Antibody swaps and predicted binding to a halobacterial MarR regulator

The target is a MarR family transcriptional regulator from Halobacteria.

Target sequence: MPNSRRPIAPAEKNVLDHLEAYLEEPGDTDPLTREMAITYLAEQEIRPADARDIIEQLLLKGYLYEVGDEIRIPPRS

Starting antibody Fv, numbered sequentially along each chain: VH: EVQLVQSGAEVKKPGASVKVSCKASGYTFTDYVIHWVRQAPGQGLEWIGGILPAEGIAVYRRKFQGRVTMTADTSTSTVYMELSSLRSEDTAVYYCARRITGTNAFVWGQGTLVTVSS VL: DVQVTQSPSSLSASVGDRVTITCRSSQSLIDIYGKNLLSWYLHKPGKAPQLLIYEGSNRASGVPDRFSGSGSGTDFTLTISSLQPEDFATYYCMQTLRGRFTFGQGTKVEIK

Here is the predicted structure of the unmutated complex.
Amino acid sequence: MPNSRRPIAPAEKNVLDHLEAYLEEPGDTDPLTREMAITYLAEQEIRPADARDIIEQLLLKGYLYEVGDEIRIPPRS
Amino acid sequence: EVQLVQSGAEVKKPGASVKVSCKASGYTFTDYVIHWVRQAPGQGLEWIGGILPAEGIAVYRRKFQGRVTMTADTSTSTVYMELSSLRSEDTAVYYCARRITGTNAFVWGQGTLVTVSS
Amino acid sequence: DVQVTQSPSSLSASVGDRVTITCRSSQSLIDIYGKNLLSWYLHKPGKAPQLLIYEGSNRASGVPDRFSGSGSGTDFTLTISSLQPEDFATYYCMQTLRGRFTFGQGTKVEIK
């Protein structure tokens, strides 16, 4: 059953798209922590403070989830 | 104007550690990753890793994991790269670098020669 | 990490020659915007690397017209249409996918 997650802003979608691309690396990744995600997003010209806030919103809205300190993206419903 | 100024050349013995500094100016220090790249004599360029000063977080190339530590001091706008357990093959010129906004280009420090010899 | 492999490792050429260097990546280097995360650098001993081409084919500011980049995805080419005396150097491709950098092993262009 698809959920009716809260809509996300264009900047939040952009961050999500970057993180999806990051996590598509086959078979060989370090766990993606919040800190590593912010570091990667800084290289995508997203300011660290903005990246931190956006990641928190994506977690609250269910577009991301954490297992321990590792960020993951739920599969599409 | 973005500038990266590195510490001077170092001579070390095998088994020692070296700590190279990179002082940044001309931008918001905490918002950009500083990368470290080296070149050994007769060898190609090799990325070592990068640090985001805002979070104090480094990402290291797997080859260097466990021997390299990168830190940042926001009060002096300076990043440091420390390489431990030095071997003769660590002899190289070490560069810090920052991405130029909107490009894949980099501003480079002037380089720091580290020589490891008995 | 993503691997990039240059060919050839070295070449000898004369002033005026056309020089072609290739770079092959183990993964596609196209980002979410459709841009190729592949750059070409020129490097001379004692100097910082100099950017020639970014995003696969864009010539950096101040780089002469004789330098051009082509290719997409996994296969890229740097071409020097007419080699000049100052072009004898080592050339590197570099990828930046996922914020992690990999350089090719370099191509040394030497005077014949």

All structures and binding changes described here are predictions of a computational model, not experimental observations.

Trial 1. With the starting design as the baseline, is predicted binding diminished in the variant carrying heavy-chain H35N and L52Y and light-chain R98Y? Prediction: Yes, greatly diminished. In the baseline, heavy-chain H35 in CDR-H1 hydrogen-bonds to target E43, and heavy-chain L52 in CDR-H2 rests against target I38, T39, A42 and P48. Light-chain R98 in CDR-L3 touches target Y22, hydrogen-bonds to its backbone and forms a salt bridge with target E25. The variant cannot be placed reliably on the target, so its contacts are unknown and no single swap can be blamed. The baseline stands.

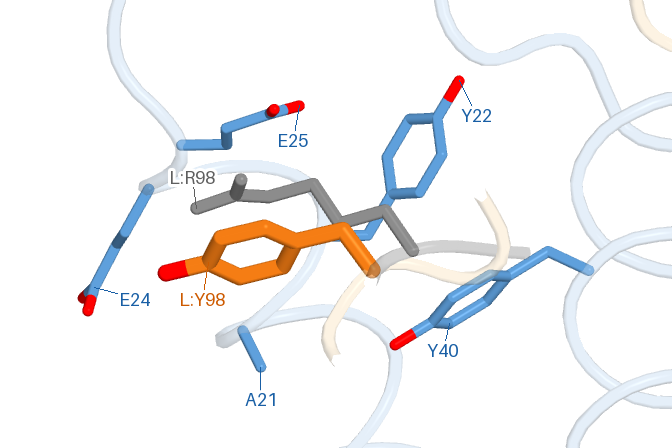
Light-chain R98Y near target Y22, E25 and Y40, with the old side chain gray, the new one orange and target residues blue. The close-ups each come from a single predicted structure, whose polar contacts are dashed; a bond that most other predictions lack is treated as absent in the text.

Trial 2. How, does heavy-chain V59L change predicted binding? Prediction: It boosts binding. Valine at this CDR-H2 position only grazes target M36 and T39, whereas leucine, one carbon longer, settles against both. The extra reach plausibly covers more of this helix face, although a salt bridge also appears between light-chain R100 and target D30 and may contribute. V59L joins the baseline.

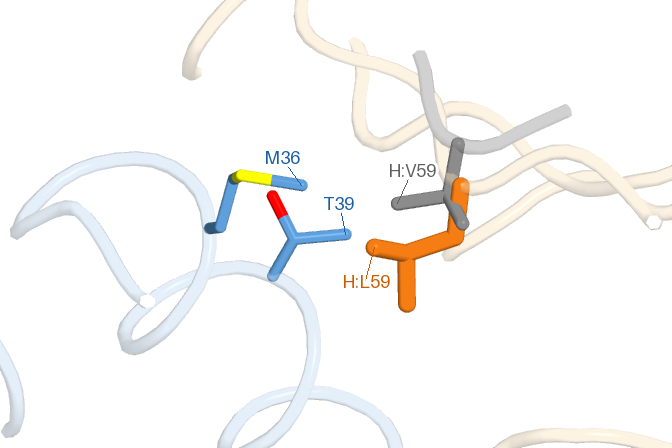
Heavy-chain V59L beside target M36 and T39.

Trial 3. Is the light-chain R98Y variant expected to bind more tightly than the baseline does? Prediction: No, about as tightly. In the current baseline, the arginine lies against target Y22 and E25 and hydrogen-bonds to the backbone of target A21. Tyrosine keeps the packing without that bond. Elsewhere, light-chain Q27 meets target P26, while light-chain R100 loses its salt bridge to target D30. The gains and losses may roughly cancel, and the swap is not kept.

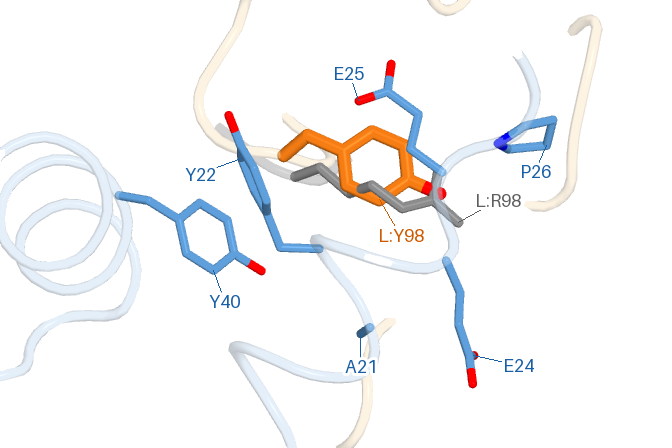
Light-chain R98Y among target A21, Y22, E25 and P26.

Trial 4. Is modelled binding diminished in the light-chain I32V variant? Prediction: Yes, diminished. This CDR-L1 isoleucine sits against target D17 and H18 on a helix. The shorter valine touches target D17 and A21 instead, which suggests that reaching the histidine matters. A new hydrogen bond from light-chain R98 to the backbone of target Y22 apparently fails to compensate. Isoleucine stays.

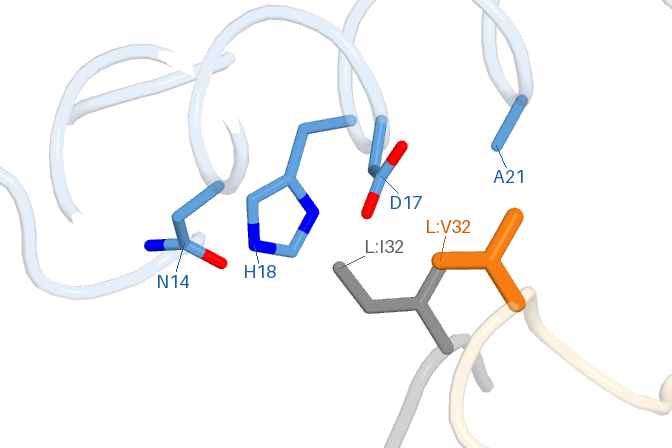
Light-chain I32V beside target D17, H18 and A21.

Trial 5. Briefly, how does heavy-chain I57F change computed binding? Prediction: It boosts binding. Isoleucine in this part of CDR-H2 contacts target E35 and M36, and phenylalanine extends the contact to target T39. The broad ring probably covers the helix more fully. That seems to outweigh the packing lost between heavy-chain L59 and target T39, and between heavy-chain H35 and target E43. I57F is carried forward.

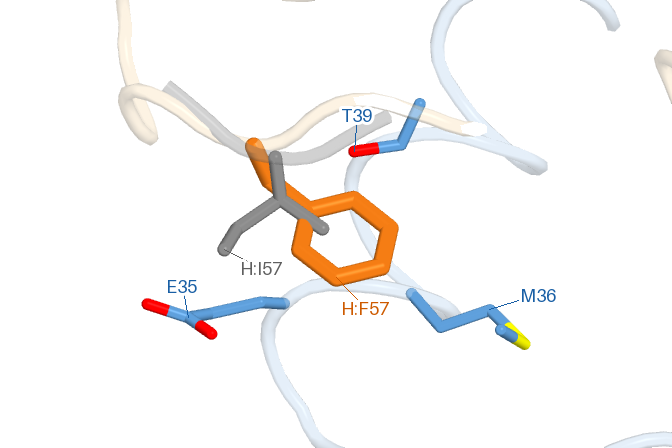
Heavy-chain I57F with target E35, M36 and T39.

Trial 6. Is the heavy-chain V33H variant predicted to bind more tightly than the baseline does? Prediction: No, far less tightly. The CDR-H1 valine leans on target E43. Histidine keeps that contact, adds a hydrogen bond to it and reaches target T39, so the contacts alone do not explain the result. One possibility is that a bulky, polar ring fits poorly in a space suited to a small hydrophobic group. Valine remains.

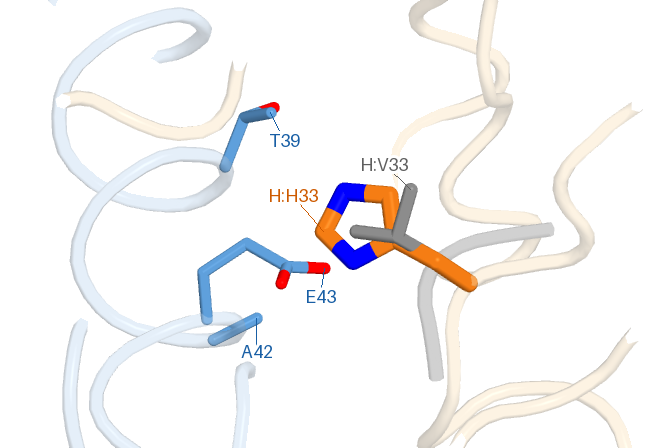
Heavy-chain V33H near target T39, A42 and E43.

Trial 7. Is predicted binding diminished in the heavy-chain D31G variant? Prediction: Yes, sharply diminished. The CDR-H1 aspartate rests on target P48, which glycine, lacking a side chain, hardly reaches. Heavy-chain A54 also leaves that proline and heavy-chain F57 leaves target T39, though heavy-chain H35 regains its packing against target E43. Glycine's flexibility may unsettle the loop and its neighbours. The baseline keeps aspartate.

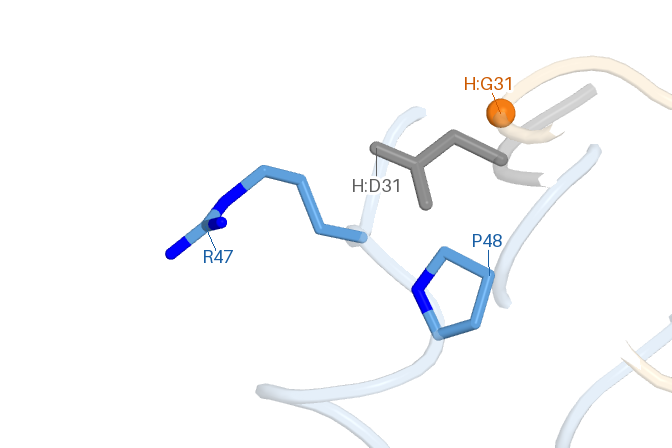
Heavy-chain D31G next to target R47 and P48.

Trial 8. In short, what does heavy-chain F106Y do to modelled binding? Prediction: It boosts binding. The CDR-H3 phenylalanine makes no lasting contact with the target. Tyrosine adds only a hydroxyl, a good donor for a carboxylate, and it both hydrogen-bonds to target E43 and presses against it. Heavy-chain H35 and R99 also gain packing there, so the benefit likely comes from enclosing this glutamate with polar partners. F106Y enters the baseline.

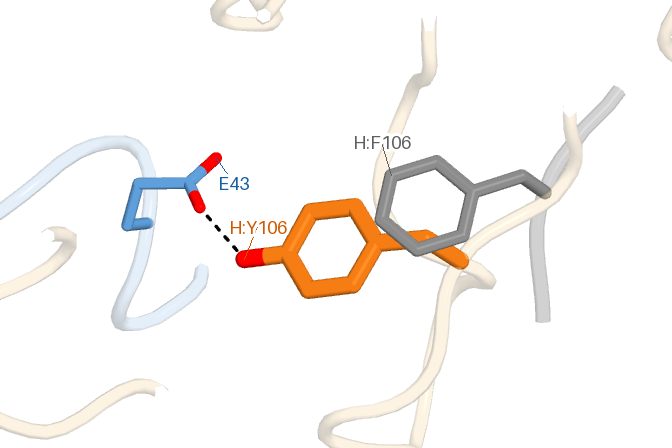
Heavy-chain F106Y with target E43.

Trial 9. Is the variant with heavy-chain D31Y, A54L and R99G expected to bind more tightly than the baseline does? Prediction: No, much less tightly. Heavy-chain Y31 touches target R47 and P48 but lacks the salt bridge that aspartate now makes with that arginine. In CDR-H2, heavy-chain L54 meets target P48 as alanine does. In CDR-H3, glycine gives up arginine's hydrogen bonds to the backbone of target A42 and E43, its packing and its salt bridge with target E45. The hydrogen bonds from heavy-chain G102 to target E45 and heavy-chain Y106 to target E43 vanish too. R99G is a plausible cause, but it is not tested alone. None of the swaps is kept.

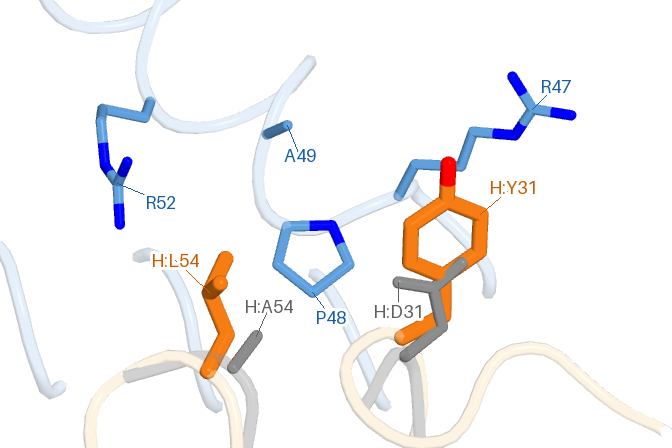
Heavy-chain D31Y and A54L around target R47, P48, A49 and R52.

Trial 10. Is computed binding diminished in the heavy-chain V33Y variant? Prediction: Yes, diminished. Tyrosine retains valine's contact with target E43 and adds target T39, but heavy-chain H35 stops packing against the glutamate. Both rings tried here touch more of the target yet fare worse, which suggests that room near target E43 is limited. The baseline is unchanged.

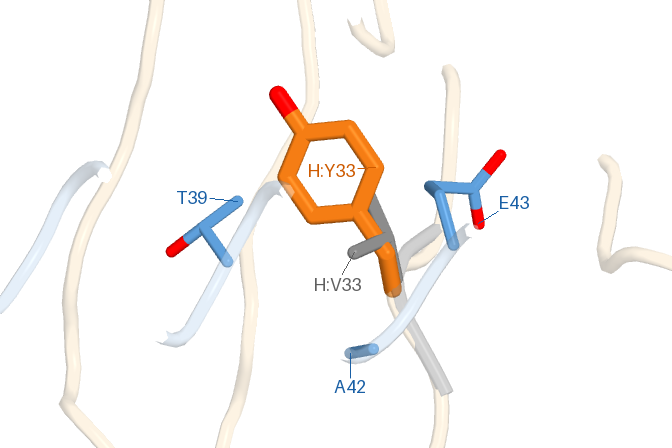
Heavy-chain V33Y near target T39, A42 and E43.

Trial 11. How do heavy-chain L52R and F57S, together with light-chain I32L, change predicted binding? Prediction: They erode binding severely. The new arginine forms a salt bridge with target E35 and a hydrogen bond with target T39, but abandons leucine's contacts with target A42 and P48 and lies near the positive charge of the target's own R52. Serine replaces the ring's broad packing with a hydrogen bond to target E35. Light-chain L32 still meets target D17 and H18. Polar bonds seem a poor substitute for hydrophobic cover here, though the effects cannot be separated. All three swaps are dropped.

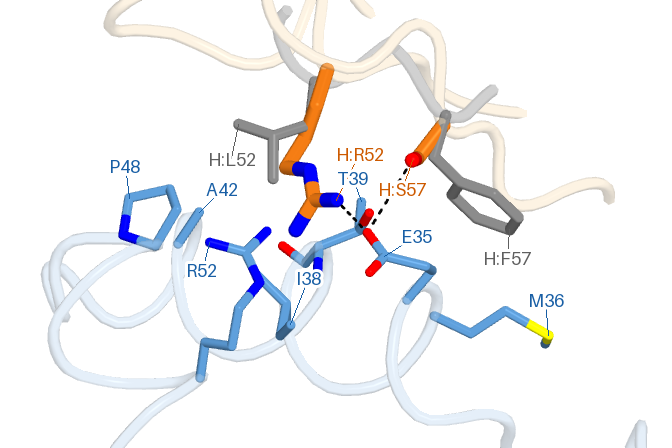
Heavy-chain L52R and F57S with target E35, I38, T39, P48 and R52.

Trial 12. Is the heavy-chain L59V variant predicted to bind more tightly than the baseline does? Prediction: No, about as tightly. Leucine now only brushes target M36, and valine makes proper contact with it. Leucine's earlier advantage may have faded because heavy-chain F57 has taken over the contact with target T39, an example of how a swap's value can depend on its neighbours. The baseline keeps leucine.

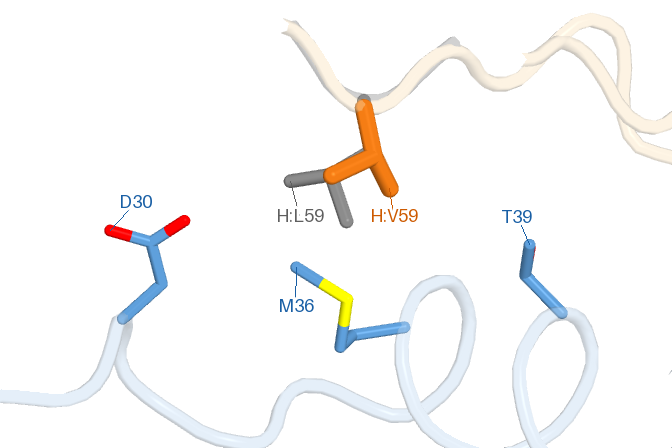
Heavy-chain L59V beside target D30, M36 and T39.

Trial 13. Is modelled binding diminished in the heavy-chain L52I variant? Prediction: Yes, diminished. Isoleucine holds on to target T39, A42 and P48 but misses target I38. Among other shifts, heavy-chain F57 moves from target M36 to I38, and heavy-chain D31 loses target P48. Since leucine and isoleucine differ only in where they branch, this site appears to select for shape as well as hydrophobicity. Leucine stays.

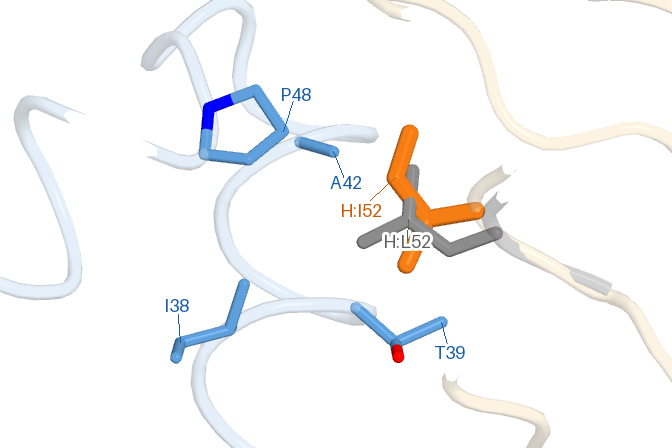
Heavy-chain L52I among target I38, T39, A42 and P48.

Trial 14. How does heavy-chain I100L change computed binding? Prediction: It leaves binding essentially as is. Either side chain at this CDR-H3 position only skims target E45. With so little contact, a change in branching probably has little to act on. The swap is not adopted.

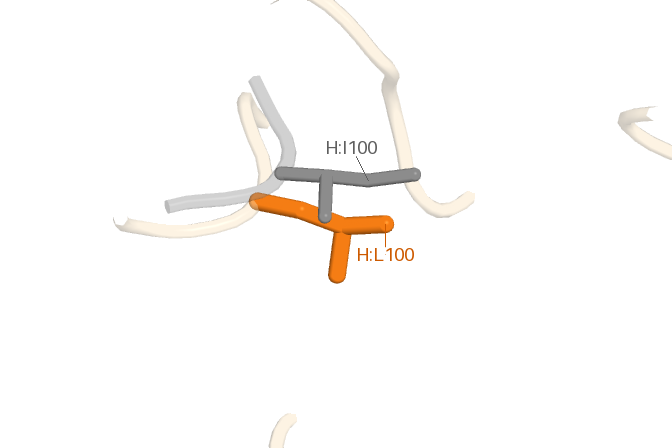
Heavy-chain I100L, with no target residue near enough to be drawn.

Trial 15. Is the variant with heavy-chain L52F, F57T and Y106N expected to bind more tightly than the baseline does? Prediction: No, far less tightly. In the baseline, the leucine and phenylalanine cover the helical surface from target E35 to A42, and the tyrosine hydrogen-bonds to target E43. No dependable arrangement of the variant complex emerges, so its contacts cannot be read. Disturbing both regions at once may be too much, but each swap's share is unknown. The baseline stands.

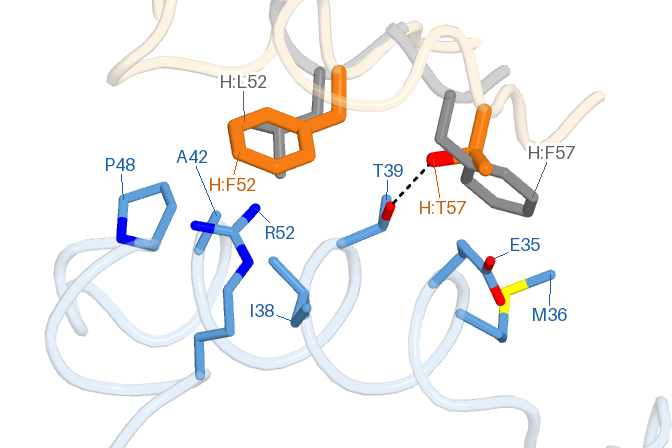
Heavy-chain L52F and F57T with target E35, M36, I38, T39, A42 and P48.

Trial 16. Is predicted binding diminished in the heavy-chain E55Y variant? Prediction: No, it is about the same. The CDR-H2 glutamate touches target I38 and forms a salt bridge with target R52, but sits close to the negative charge of target E35. Tyrosine lies against target I38, P48 and R52 and hydrogen-bonds to that arginine. Wider packing and relief from repulsion may simply offset the lost salt bridge. The swap is set aside.

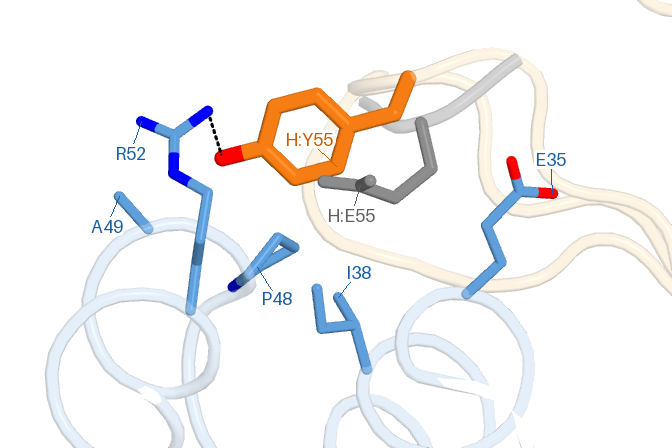
Heavy-chain E55Y near target E35, I38, P48 and R52.

Trial 17. Briefly, how do heavy-chain E55I, L59V and T103I change modelled binding? Prediction: They boost binding. Heavy-chain I55 gives up the salt bridge with target R52 but nestles against target E35 and I38 without a like charge. Heavy-chain V59 firms up the contact with target M36, while position 103 in CDR-H3 only grazes target E45 before and after. Farther away, light-chain R98 reaches target T29, and light-chain D1 gains a backbone hydrogen bond with target D28 despite their matching charges. Replacing repulsion with packing at heavy-chain position 55 is a reasonable explanation, but the gain belongs to the set. All three swaps join the baseline.

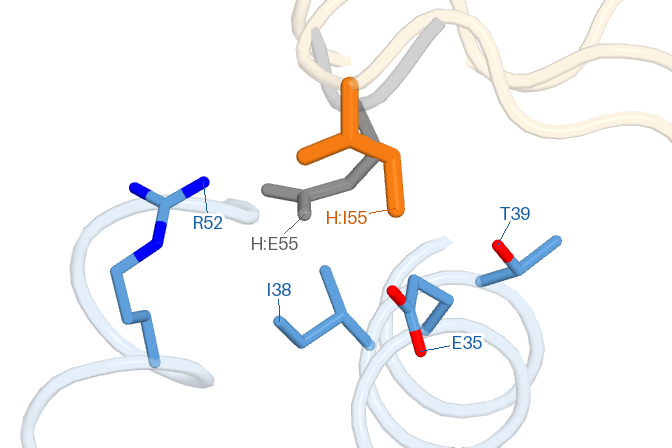
Heavy-chain E55I beside target E35, I38, T39 and R52.

Trial 18. Is the heavy-chain R99Y variant predicted to bind more tightly than the baseline does? Prediction: No, less tightly. Arginine hydrogen-bonds to the backbone of target E43 and lies along target E43 and E45, whereas tyrosine finds no stable contact. Heavy-chain G102 and Y106 lose their hydrogen bonds to these glutamates, as in the variant containing R99G, and new contacts from heavy-chain R62 and T101 seem not to compensate. A long, positive side chain may organize CDR-H3 against this acidic patch. Arginine stays.

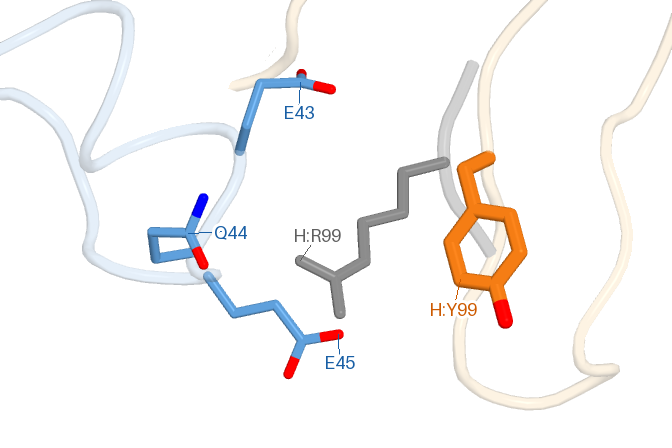
Heavy-chain R99Y near target E43, Q44 and E45.

The best design overall comes from trial 17 and is predicted, with a confidently modelled interface, to bind far better than the start. It carries heavy-chain E55I, I57F, T103I and F106Y, with position 59 back at valine and the light chain unchanged.

Final design: VH: EVQLVQSGAEVKKPGASVKVSCKASGYTFTDYVIHWVRQAPGQGLEWIGGILPAIGFAVYRRKFQGRVTMTADTSTSTVYMELSSLRSEDTAVYYCARRITGINAYVWGQGTLVTVSS VL: DVQVTQSPSSLSASVGDRVTITCRSSQSLIDIYGKNLLSWYLHKPGKAPQLLIYEGSNRASGVPDRFSGSGSGTDFTLTISSLQPEDFATYYCMQTLRGRFTFGQGTKVEIK

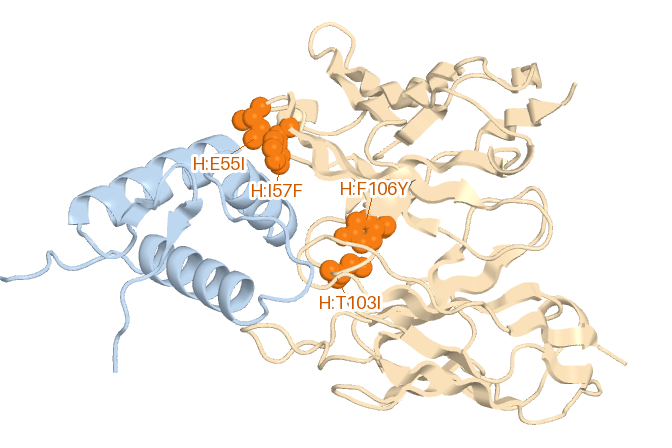
The whole final complex, with the target pale blue, the antibody pale orange and side chains that differ from the start as orange spheres.

The predictions favor hydrophobic cover over target E35, M36, I38, T39, A42 and P48: leucine at heavy-chain 52, phenylalanine at 57 and, with less certainty, isoleucine at 55. With that phenylalanine present, either valine or leucine serves at heavy-chain 59. Around target E43 and E45, they favor hydrogen-bonding partners, namely heavy-chain H35, R99, Y106 and the G102 backbone, with a small valine at heavy-chain 33. Heavy-chain D31 at target P48 and light-chain I32 at target D17 and H18 are also worth keeping, while heavy-chain 100 accepts leucine and light-chain 98 accepts tyrosine.

The predictions disfavor rings at heavy-chain 33, glycine at heavy-chain 31, loss of heavy-chain R99, altered branching at heavy-chain 52 and a shorter side chain at light-chain 32. Combined swaps also argue against polar replacements at heavy-chain 52 and 57, even when these add hydrogen bonds.